Minibinder mutations against a bacterial 4-fold beta flower protein

The target was a bacterial 4-fold beta flower domain-containing protein, with this sequence: METTLYDHKGNPVCYLENDGIFYLFDGKQAGYIEENIVYAFTGHHLGWFEEGWIRDHKGRRVFYTSSATGSGPVTPTRHAKPLKASKRGPIKKEIRHRPRVKPVKSSSWSALSGEMFFYQ

Its binding site combined a short, partly hydrophobic helix with neighboring loops and strands bearing several charged side chains. The starting binder was a helical minibinder of 76 residues: MITIEELLDQIKEVFEDGKKNKKGVKEQLKHIRKELESFFDEDDADDFFEIVQRMIESNSEKILKRLLKDIKEFLQ

This is the structural model for those sequences.
């Protein structure tokens, strides 16, 4: 089972596999999830995955999925997914940083909605 | 107040200078932070500036190109 993540313009950016890894469509591993907490491979805490949304440290929307619920920004029409390239080999997970305190949810979009989210 | 293109050029320049000397671009980075605050609120400027720092740390042209594209699209 996979979950496709879309940015604020409806572009498919990555997909989440059952192994907890976010893959870009070129096969690169972008980040991972532990329970509902989103991390970069450098160990940086990036945000939370809840109710079909990924939100950043300020509670702003970063990605939506087909299961996104609740009030918030209107989700754009989803664009067609590209073909998935072969998955690249595993990336070493560095020691995780302590998760930040979860903020109040915002109705706005993050300026980093898209692949840039994972480069923090 | 500088133009959008001048901001993008400053980001390109700090990337190229940072390839030669990462510690030598500290003042350019302070200037870019101030310029980002003239275009974005504090929260968005923080986000973009963190990416600028990651771009310099990693010497990544991929991050540079994505960052320039995203800033341009956001402001236009």
């Amino acid at each position: 089972m996979e979950t496709t993540l879309y940015d604020h313009k409806g572009n498919p950016v990555c997909y989440l596999e059952n192994d907890g890894i976010f893959y870009l469509f070129d096969g690169k591993q972008a980040g991972y999830i532990e329970e509902n907490i989103v991390y970069a491979f450098t160990g940086h805490h990036l945000g939370w995955f809840e109710e079909g949304w990924i939100r950043d440290h300020k509670g702003r929307r970063v990605f939506y999925t087909s299961s996104a619920t609740g009030s918030g920004p209107v989700t754009p029409t989803r664009h067609a997914k590209p073909l998935k390239a072969s998955k690249r080999g595993p990336i070493k997970k560095e020691i995780r940083h302590r998760p930040r305190v979860k903020p109040v949810k915002s109705s706005s979009w993050s300026a980093l909605s898209g692949e840039m989210f994972f480069y923090q | 107040m500088i133009t959008i293109e001048e901001l993008l050029d400053q980001i390109k320049e700090v990337f190229e200078d940072g390839k030669k000397n990462k510690k030598g671009v500290k003042e350019q980075l302070k200037h870019i932070r101030k310029e980002l605050e003239s275009f974005f609120d504090e929260d968005d400027a923080d986000d973009f500036f963190e990416i600028v720092q990651r771009m310099i740390e990693s010497n990544s042209e991929k991050i540079l190109k994505r960052l320039l594209k995203d800033i341009k699209e956001f402001l236009q």

All structures and binding effects here were model predictions, and experiments might show something different.

In the starting model, the binder met the target with helices 3 and 4. Its nonpolar side chains covered target Ala111, Leu112, Met116 and Tyr119, while aspartates on helix 3 faced target Lys58 and Arg60. Each mutant was made from the running best and compared with it.

1. Ile51 to Val together with Lys62 to Glu, within the binding region of the binder, was predicted to favor binding. On helix 3, Ile51 had touched target Leu112, Met116, Tyr119 and Gln120, and the smaller valine kept only Leu112 and Met116. On helix 4, Lys62 had formed a salt bridge with target Glu115 while sitting near the like charge of target Lys28. Glutamate reversed this arrangement, pairing with Lys28 and lying near Glu115, and retained the hydrogen bond to target Tyr119. Elsewhere, binder Phe48 reached target Met116, and binder Asp43 lost a backbone hydrogen bond to target Lys58. Neither mutation was tested alone, so neither could be given the credit. Both were carried forward.

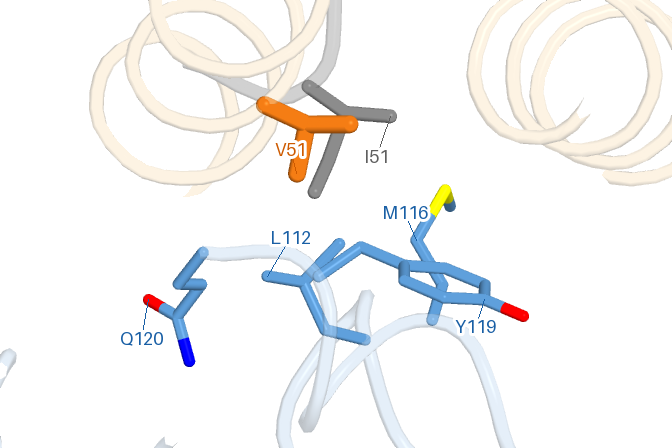
Binder Ile51 to Val, with the old side chain in gray, the new one in orange, and target Leu112, Met116, Tyr119 and Gln120 in blue. These views use one predicted model apiece and draw its polar contacts as dashes; some don't hold up in repeat predictions, and the text doesn't count them.

2. Asp46 to Tyr on the binder sent predicted binding down against the running best. This helix 3 aspartate had only grazed target Lys58, and the tyrosine made similarly faint contact with target Arg100. Such weak contacts explained little, although removing a negative charge near basic target residues may have cost some attraction. Asp46 was kept.

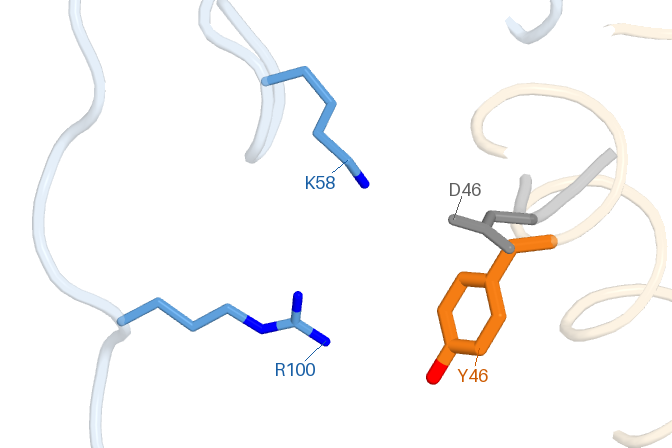
Binder Asp46 to Tyr, with target Lys58 and Arg100.

3. The computed effect of binder Asp43 to Trp on binding was unfavorable. Asp43, on helix 3, had rested against target Lys58. Tryptophan lay against both Lys58 and target Arg60, and binder Glu73 gained a salt bridge with target Lys9. The added contact brought no net benefit, which suggested that this basic patch suited a carboxylate better than a bulky neutral ring. The mutation was dropped.

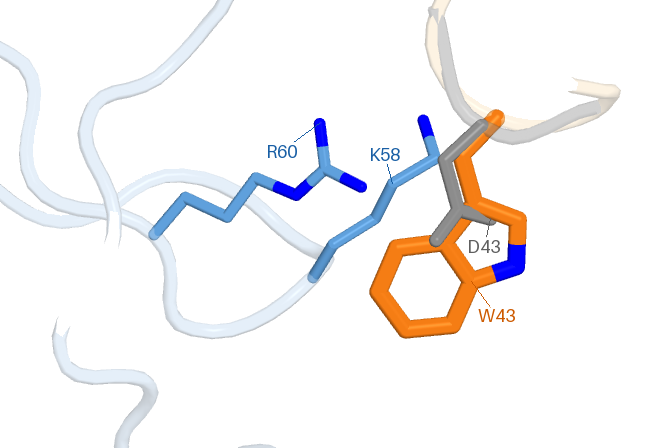
Binder Asp43 to Trp, with target Lys58 and Arg60.

4. Our calculations indicated that binder Ile63 to Trp strongly disfavored complex formation. Ile63, on helix 4, had leaned on the ring of target Tyr119. The mutant could not be placed reliably on the target, so its new contacts were unknown. The much larger indole may not have fitted the space that isoleucine occupied. Ile63 stayed.

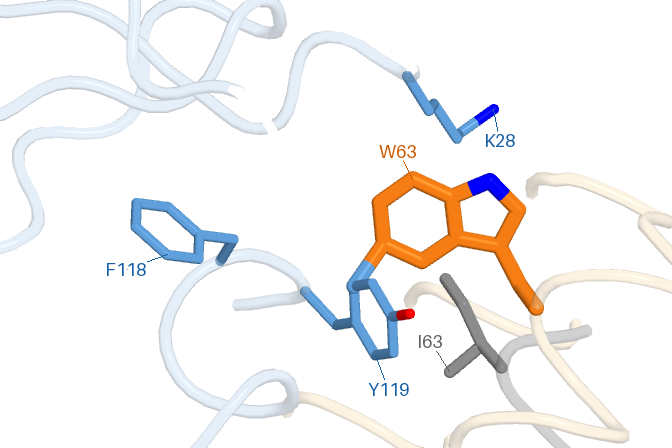
Binder Ile63 to Trp, with target Lys28, Phe118 and Tyr119.

5. For the binder Glu50 to Ala mutant, binding was predicted to improve. The helix 3 glutamate had only brushed target Arg100 and Gln120, whereas alanine settled against Gln120. Binder Val51 gained contact with target Tyr119, and binder Arg54 moved to target Thr42, giving up its contact and hydrogen bond with target His44. Binder Glu62 lost its hydrogen bond to Tyr119. Alanine favors helices, and its small size may have let the neighboring side chains sit more comfortably. This mutant became the running best.

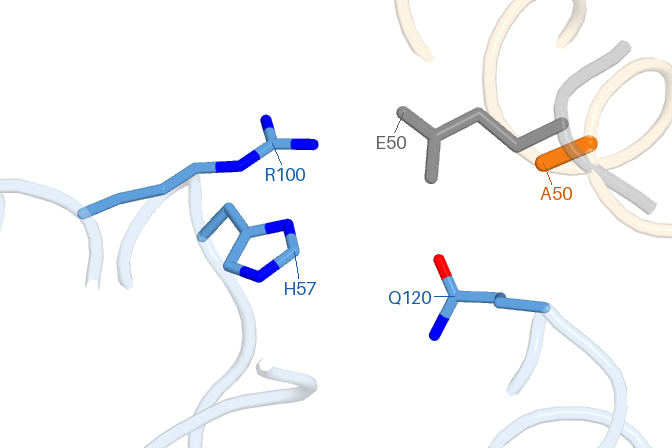
Binder Glu50 to Ala, with target His57, Arg100 and Gln120.

6. Leu67 to Met, in helix 4 of the binder, was predicted to disfavor binding strongly. Both side chains contacted target Met116. The mutant gained a backbone hydrogen bond from binder Asp43 to target Lys58, a salt bridge from binder Arg66 to target Asp26, and a hydrogen bond from binder Asp70 to the backbone of target Glu115. Binder Glu62 no longer lay near Glu115, and binder Arg54 lost contact with target Thr42 and Tyr119. These mixed changes did not explain so large a loss, though flexible methionine may have offered Met116 a less well-defined surface. Leu67 was retained.

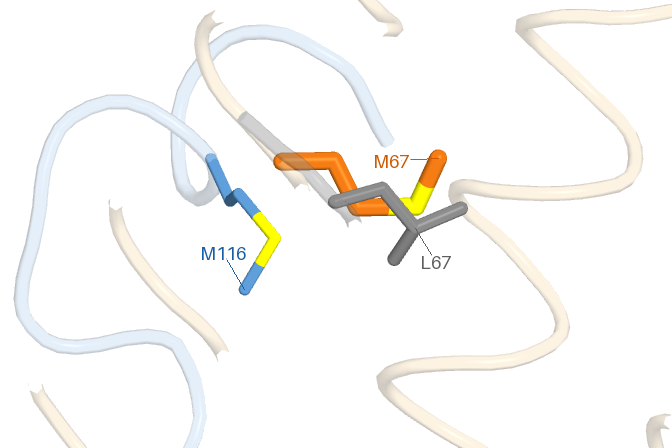
Binder Leu67 to Met, with target Met116.

7. The modelled effect of binder Asp43 to Tyr combined with Asp44 to Gln was strongly unfavorable. On helix 3, Asp43 had touched target Lys58, while Asp44 had formed a salt bridge with target Arg60 and contacted target Ala111. No dependable arrangement of the mutant complex emerged. Removing both negative charges opposite the basic patch was a plausible cause, but the share of each mutation was unknown. Both were discarded.

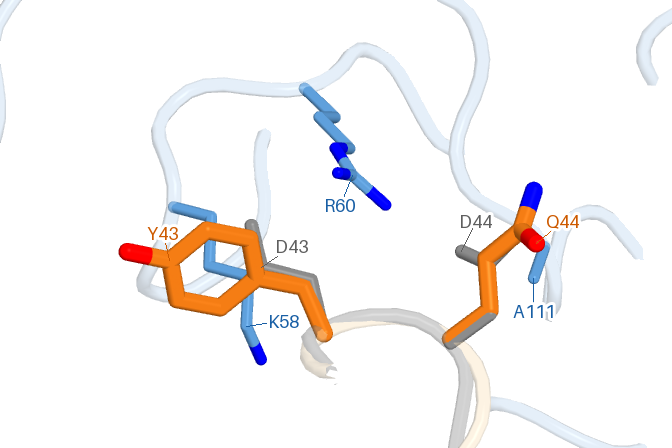
Binder Asp43 to Tyr and Asp44 to Gln, with target Lys58, Arg60 and Ala111.

8. Our calculations indicated that binder Arg66 to Gln was about neutral toward complex formation. Arg66, on helix 4, had made a salt bridge with target Glu115 and lain against target Tyr119. Glutamine kept the Tyr119 contact and lost the bridge, while binder Asp43 gained a salt bridge with target Lys58. Either the original ion pair contributed little, as is common for exposed ones, or the new one compensated. The running best was unchanged.

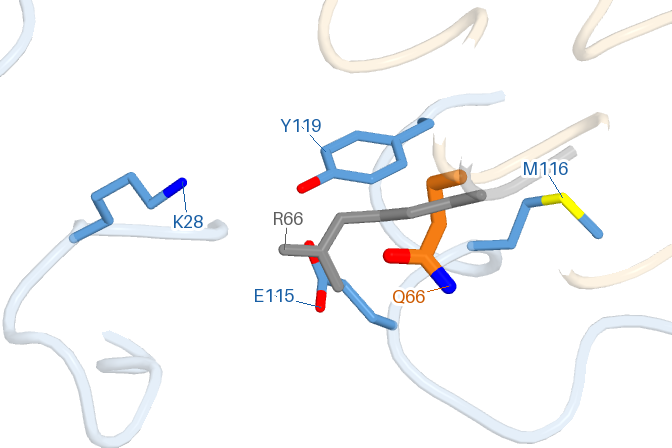
Binder Arg66 to Gln, with target Lys28, Glu115, Met116 and Tyr119.

9. For the binder Arg66 to Leu mutant, modelled binding improved. Leucine also gave up the salt bridge, but it nestled against target Glu115, Met116 and Tyr119. Binder Arg54 regained its hydrogen bond to target His44, and binder Val51 lost contact with Tyr119. Since glutamine had removed the same charge without benefit, the gain probably came from broader nonpolar contact with the target helix. Leu66 was carried forward.

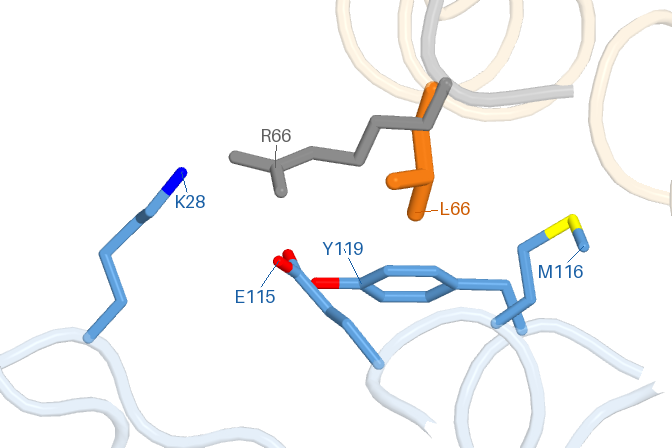
Binder Arg66 to Leu, with target Lys28, Glu115, Met116 and Tyr119.

10. Glu13 to Lys on the binder left predicted binding essentially flat against the running best. The position lay on helix 1, and neither side chain made lasting contact with the target, which probably explained why even a charge reversal mattered so little. It was not adopted.

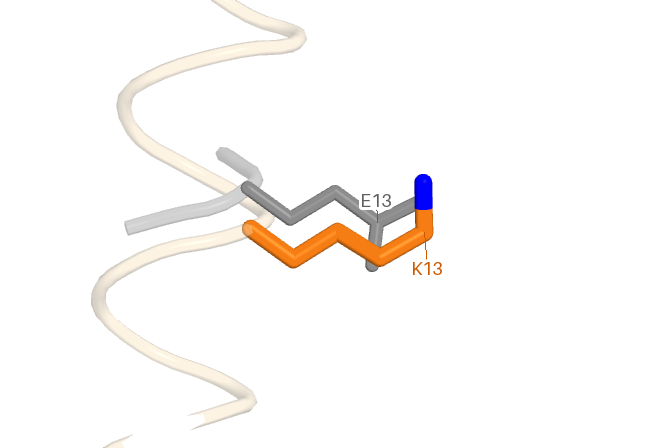
Binder Glu13 to Lys, with no target residue near enough to be drawn.

11. The predicted effect of binder Ala50 to Pro together with Glu73 to Val was strongly unfavorable. Before and after, binder position 50 on helix 3 only skimmed target Tyr119 and Gln120, and position 73 on helix 4 hardly reached target Lys9, so the contacts offered no explanation. Proline lacks the amide hydrogen needed for helical hydrogen bonding and could have distorted helix 3. Valine is also a weaker helix former than glutamate, and the two effects could not be separated. Neither mutation was kept.

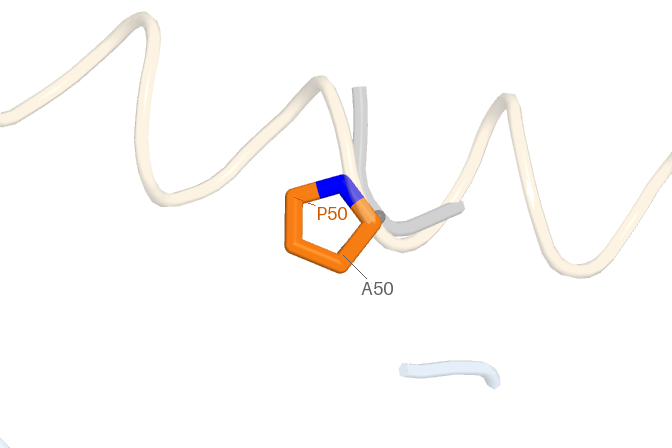
Binder Ala50 to Pro, with no target residue near enough to be drawn.

12. Our calculations indicated that binder Leu67 to Val disfavored complex formation. Valine still touched target Met116, as leucine had, and no other contact changed. The shorter, beta-branched side chain may have filled the space beside Met116 less fully. The running best stood.

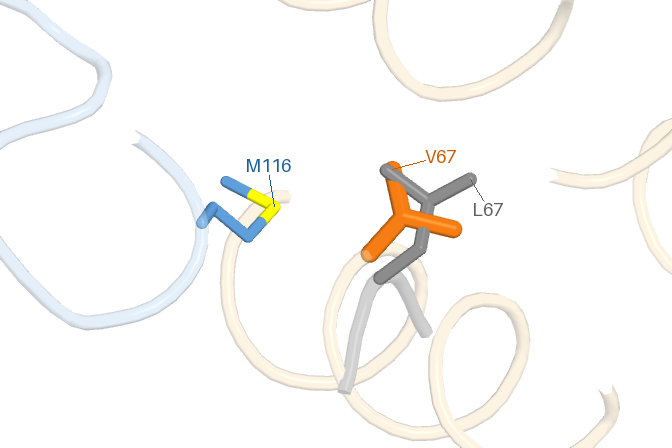
Binder Leu67 to Val, with target Met116.

13. For the binder Asp43 to Glu mutant, predicted binding remained about the same. Glutamate rested against target Lys58 just as aspartate had. Set beside the loss with tryptophan, this suggested that the position tolerated a little extra length when the negative charge was preserved. Asp43 was kept.

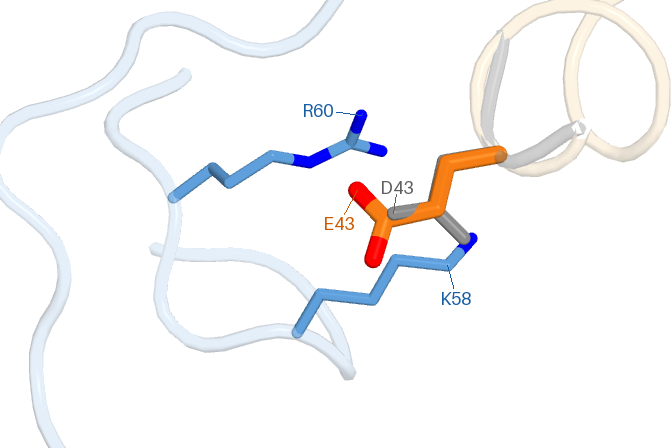
Binder Asp43 to Glu, with target Lys58 and Arg60.

14. Leu67 to Phe, within the binding region of the binder, was predicted to favor binding. Phenylalanine maintained the contact with target Met116, and binder Ala50 and Val51 both came to rest against target Gln120. Aromatic rings often interact well with methionine sulfur, and a large, rigid ring may have filled this space better than leucine, short valine or flexible methionine. Phe67 joined the running best.

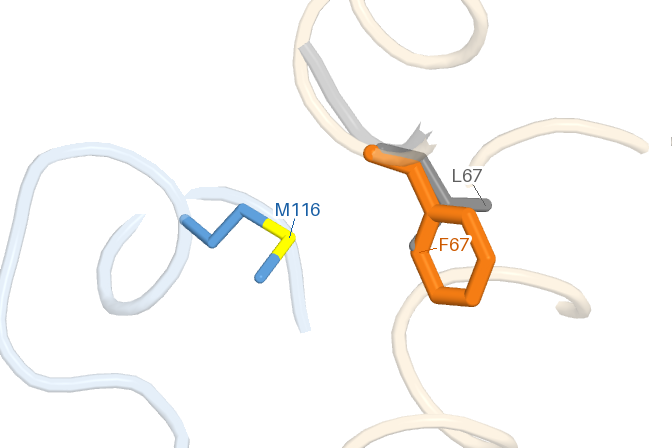
Binder Leu67 to Phe, with target Met116.

15. Gln53 to Ile plus Asp70 to Glu on the binder left computed binding roughly level with the running best. Position 53, on helix 3, had no persistent target contact with either side chain. Position 70, on helix 4, touched target Met116 with either acid. Binder Val51 lost contact with target Gln120, at no evident net cost. Neither mutation was adopted.

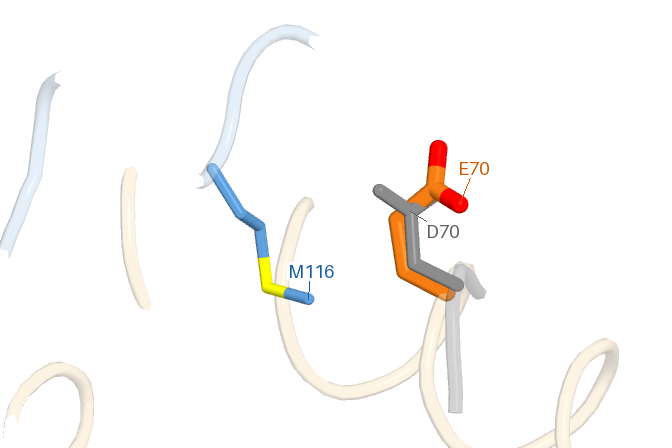
Binder Asp70 to Glu, with target Met116.

16. The modelled effect of binder Asp70 to Glu alone was essentially null. The longer acid again lay against target Met116, as aspartate had, and nothing else shifted. This implied that Gln53 to Ile had also been close to neutral in the previous mutant. Asp70 stayed.

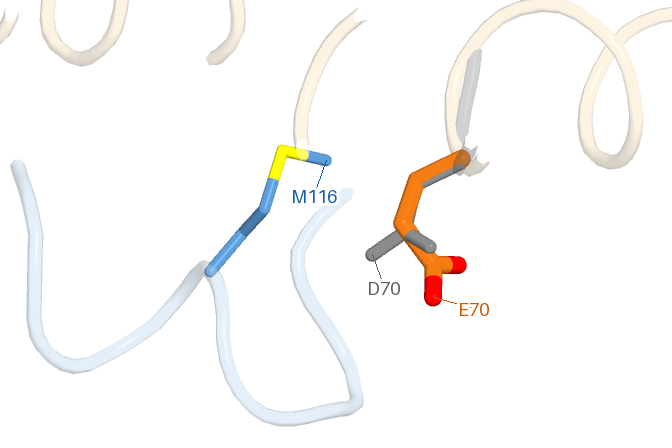
Binder Asp70 to Glu as a single mutation, with target Met116.

The overall best was mutant 14, which carried Glu50 to Ala, Ile51 to Val, Lys62 to Glu, Arg66 to Leu and Leu67 to Phe. It was predicted to bind far better than the starting design, and its interface was modelled with confidence.

Its sequence was: MITIEELLDQIKEVFEDGKKNKKGVKEQLKHIRKELESFFDEDDADDFFAVVQRMIESNSEEILKLFLKDIKEFLQ

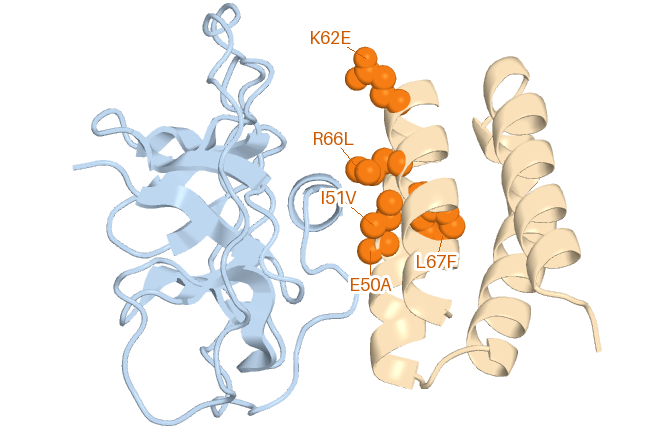
The whole final complex, with the target in pale blue, the binder in pale orange, and the side chains that differed from the start as orange spheres.

Overall, the predictions favored a binder with a well-fitted nonpolar surface over target Ala111, Leu112, Met116 and Tyr119. Binder Phe48, Val51, Ile63, Leu66, Phe67 and Phe74 supplied it, although Phe48 and Phe74 were never varied. Leucine was preferred to arginine or glutamine at binder position 66, an aromatic ring was preferred at 67, and small alanine suited position 50 beside target Gln120. Binder Val51 and Glu62, the latter paired with target Lys28, were supported only as a combination.

The predictions also favored keeping acidic side chains opposite target Lys58 and Arg60, where binder Asp43, Asp44, Asp46 and Asp47 formed salt bridges in the final model. Binder Arg54 added hydrogen bonds to target His44 and the backbone of target Gln120. Either aspartate or glutamate served at binder positions 43 and 70. The models argued against replacing the helix 3 aspartates with neutral aromatics, against tryptophan at binder position 63, and against methionine or valine at 67. Proline within helix 3 was also suspect, though it was tested only alongside another mutation.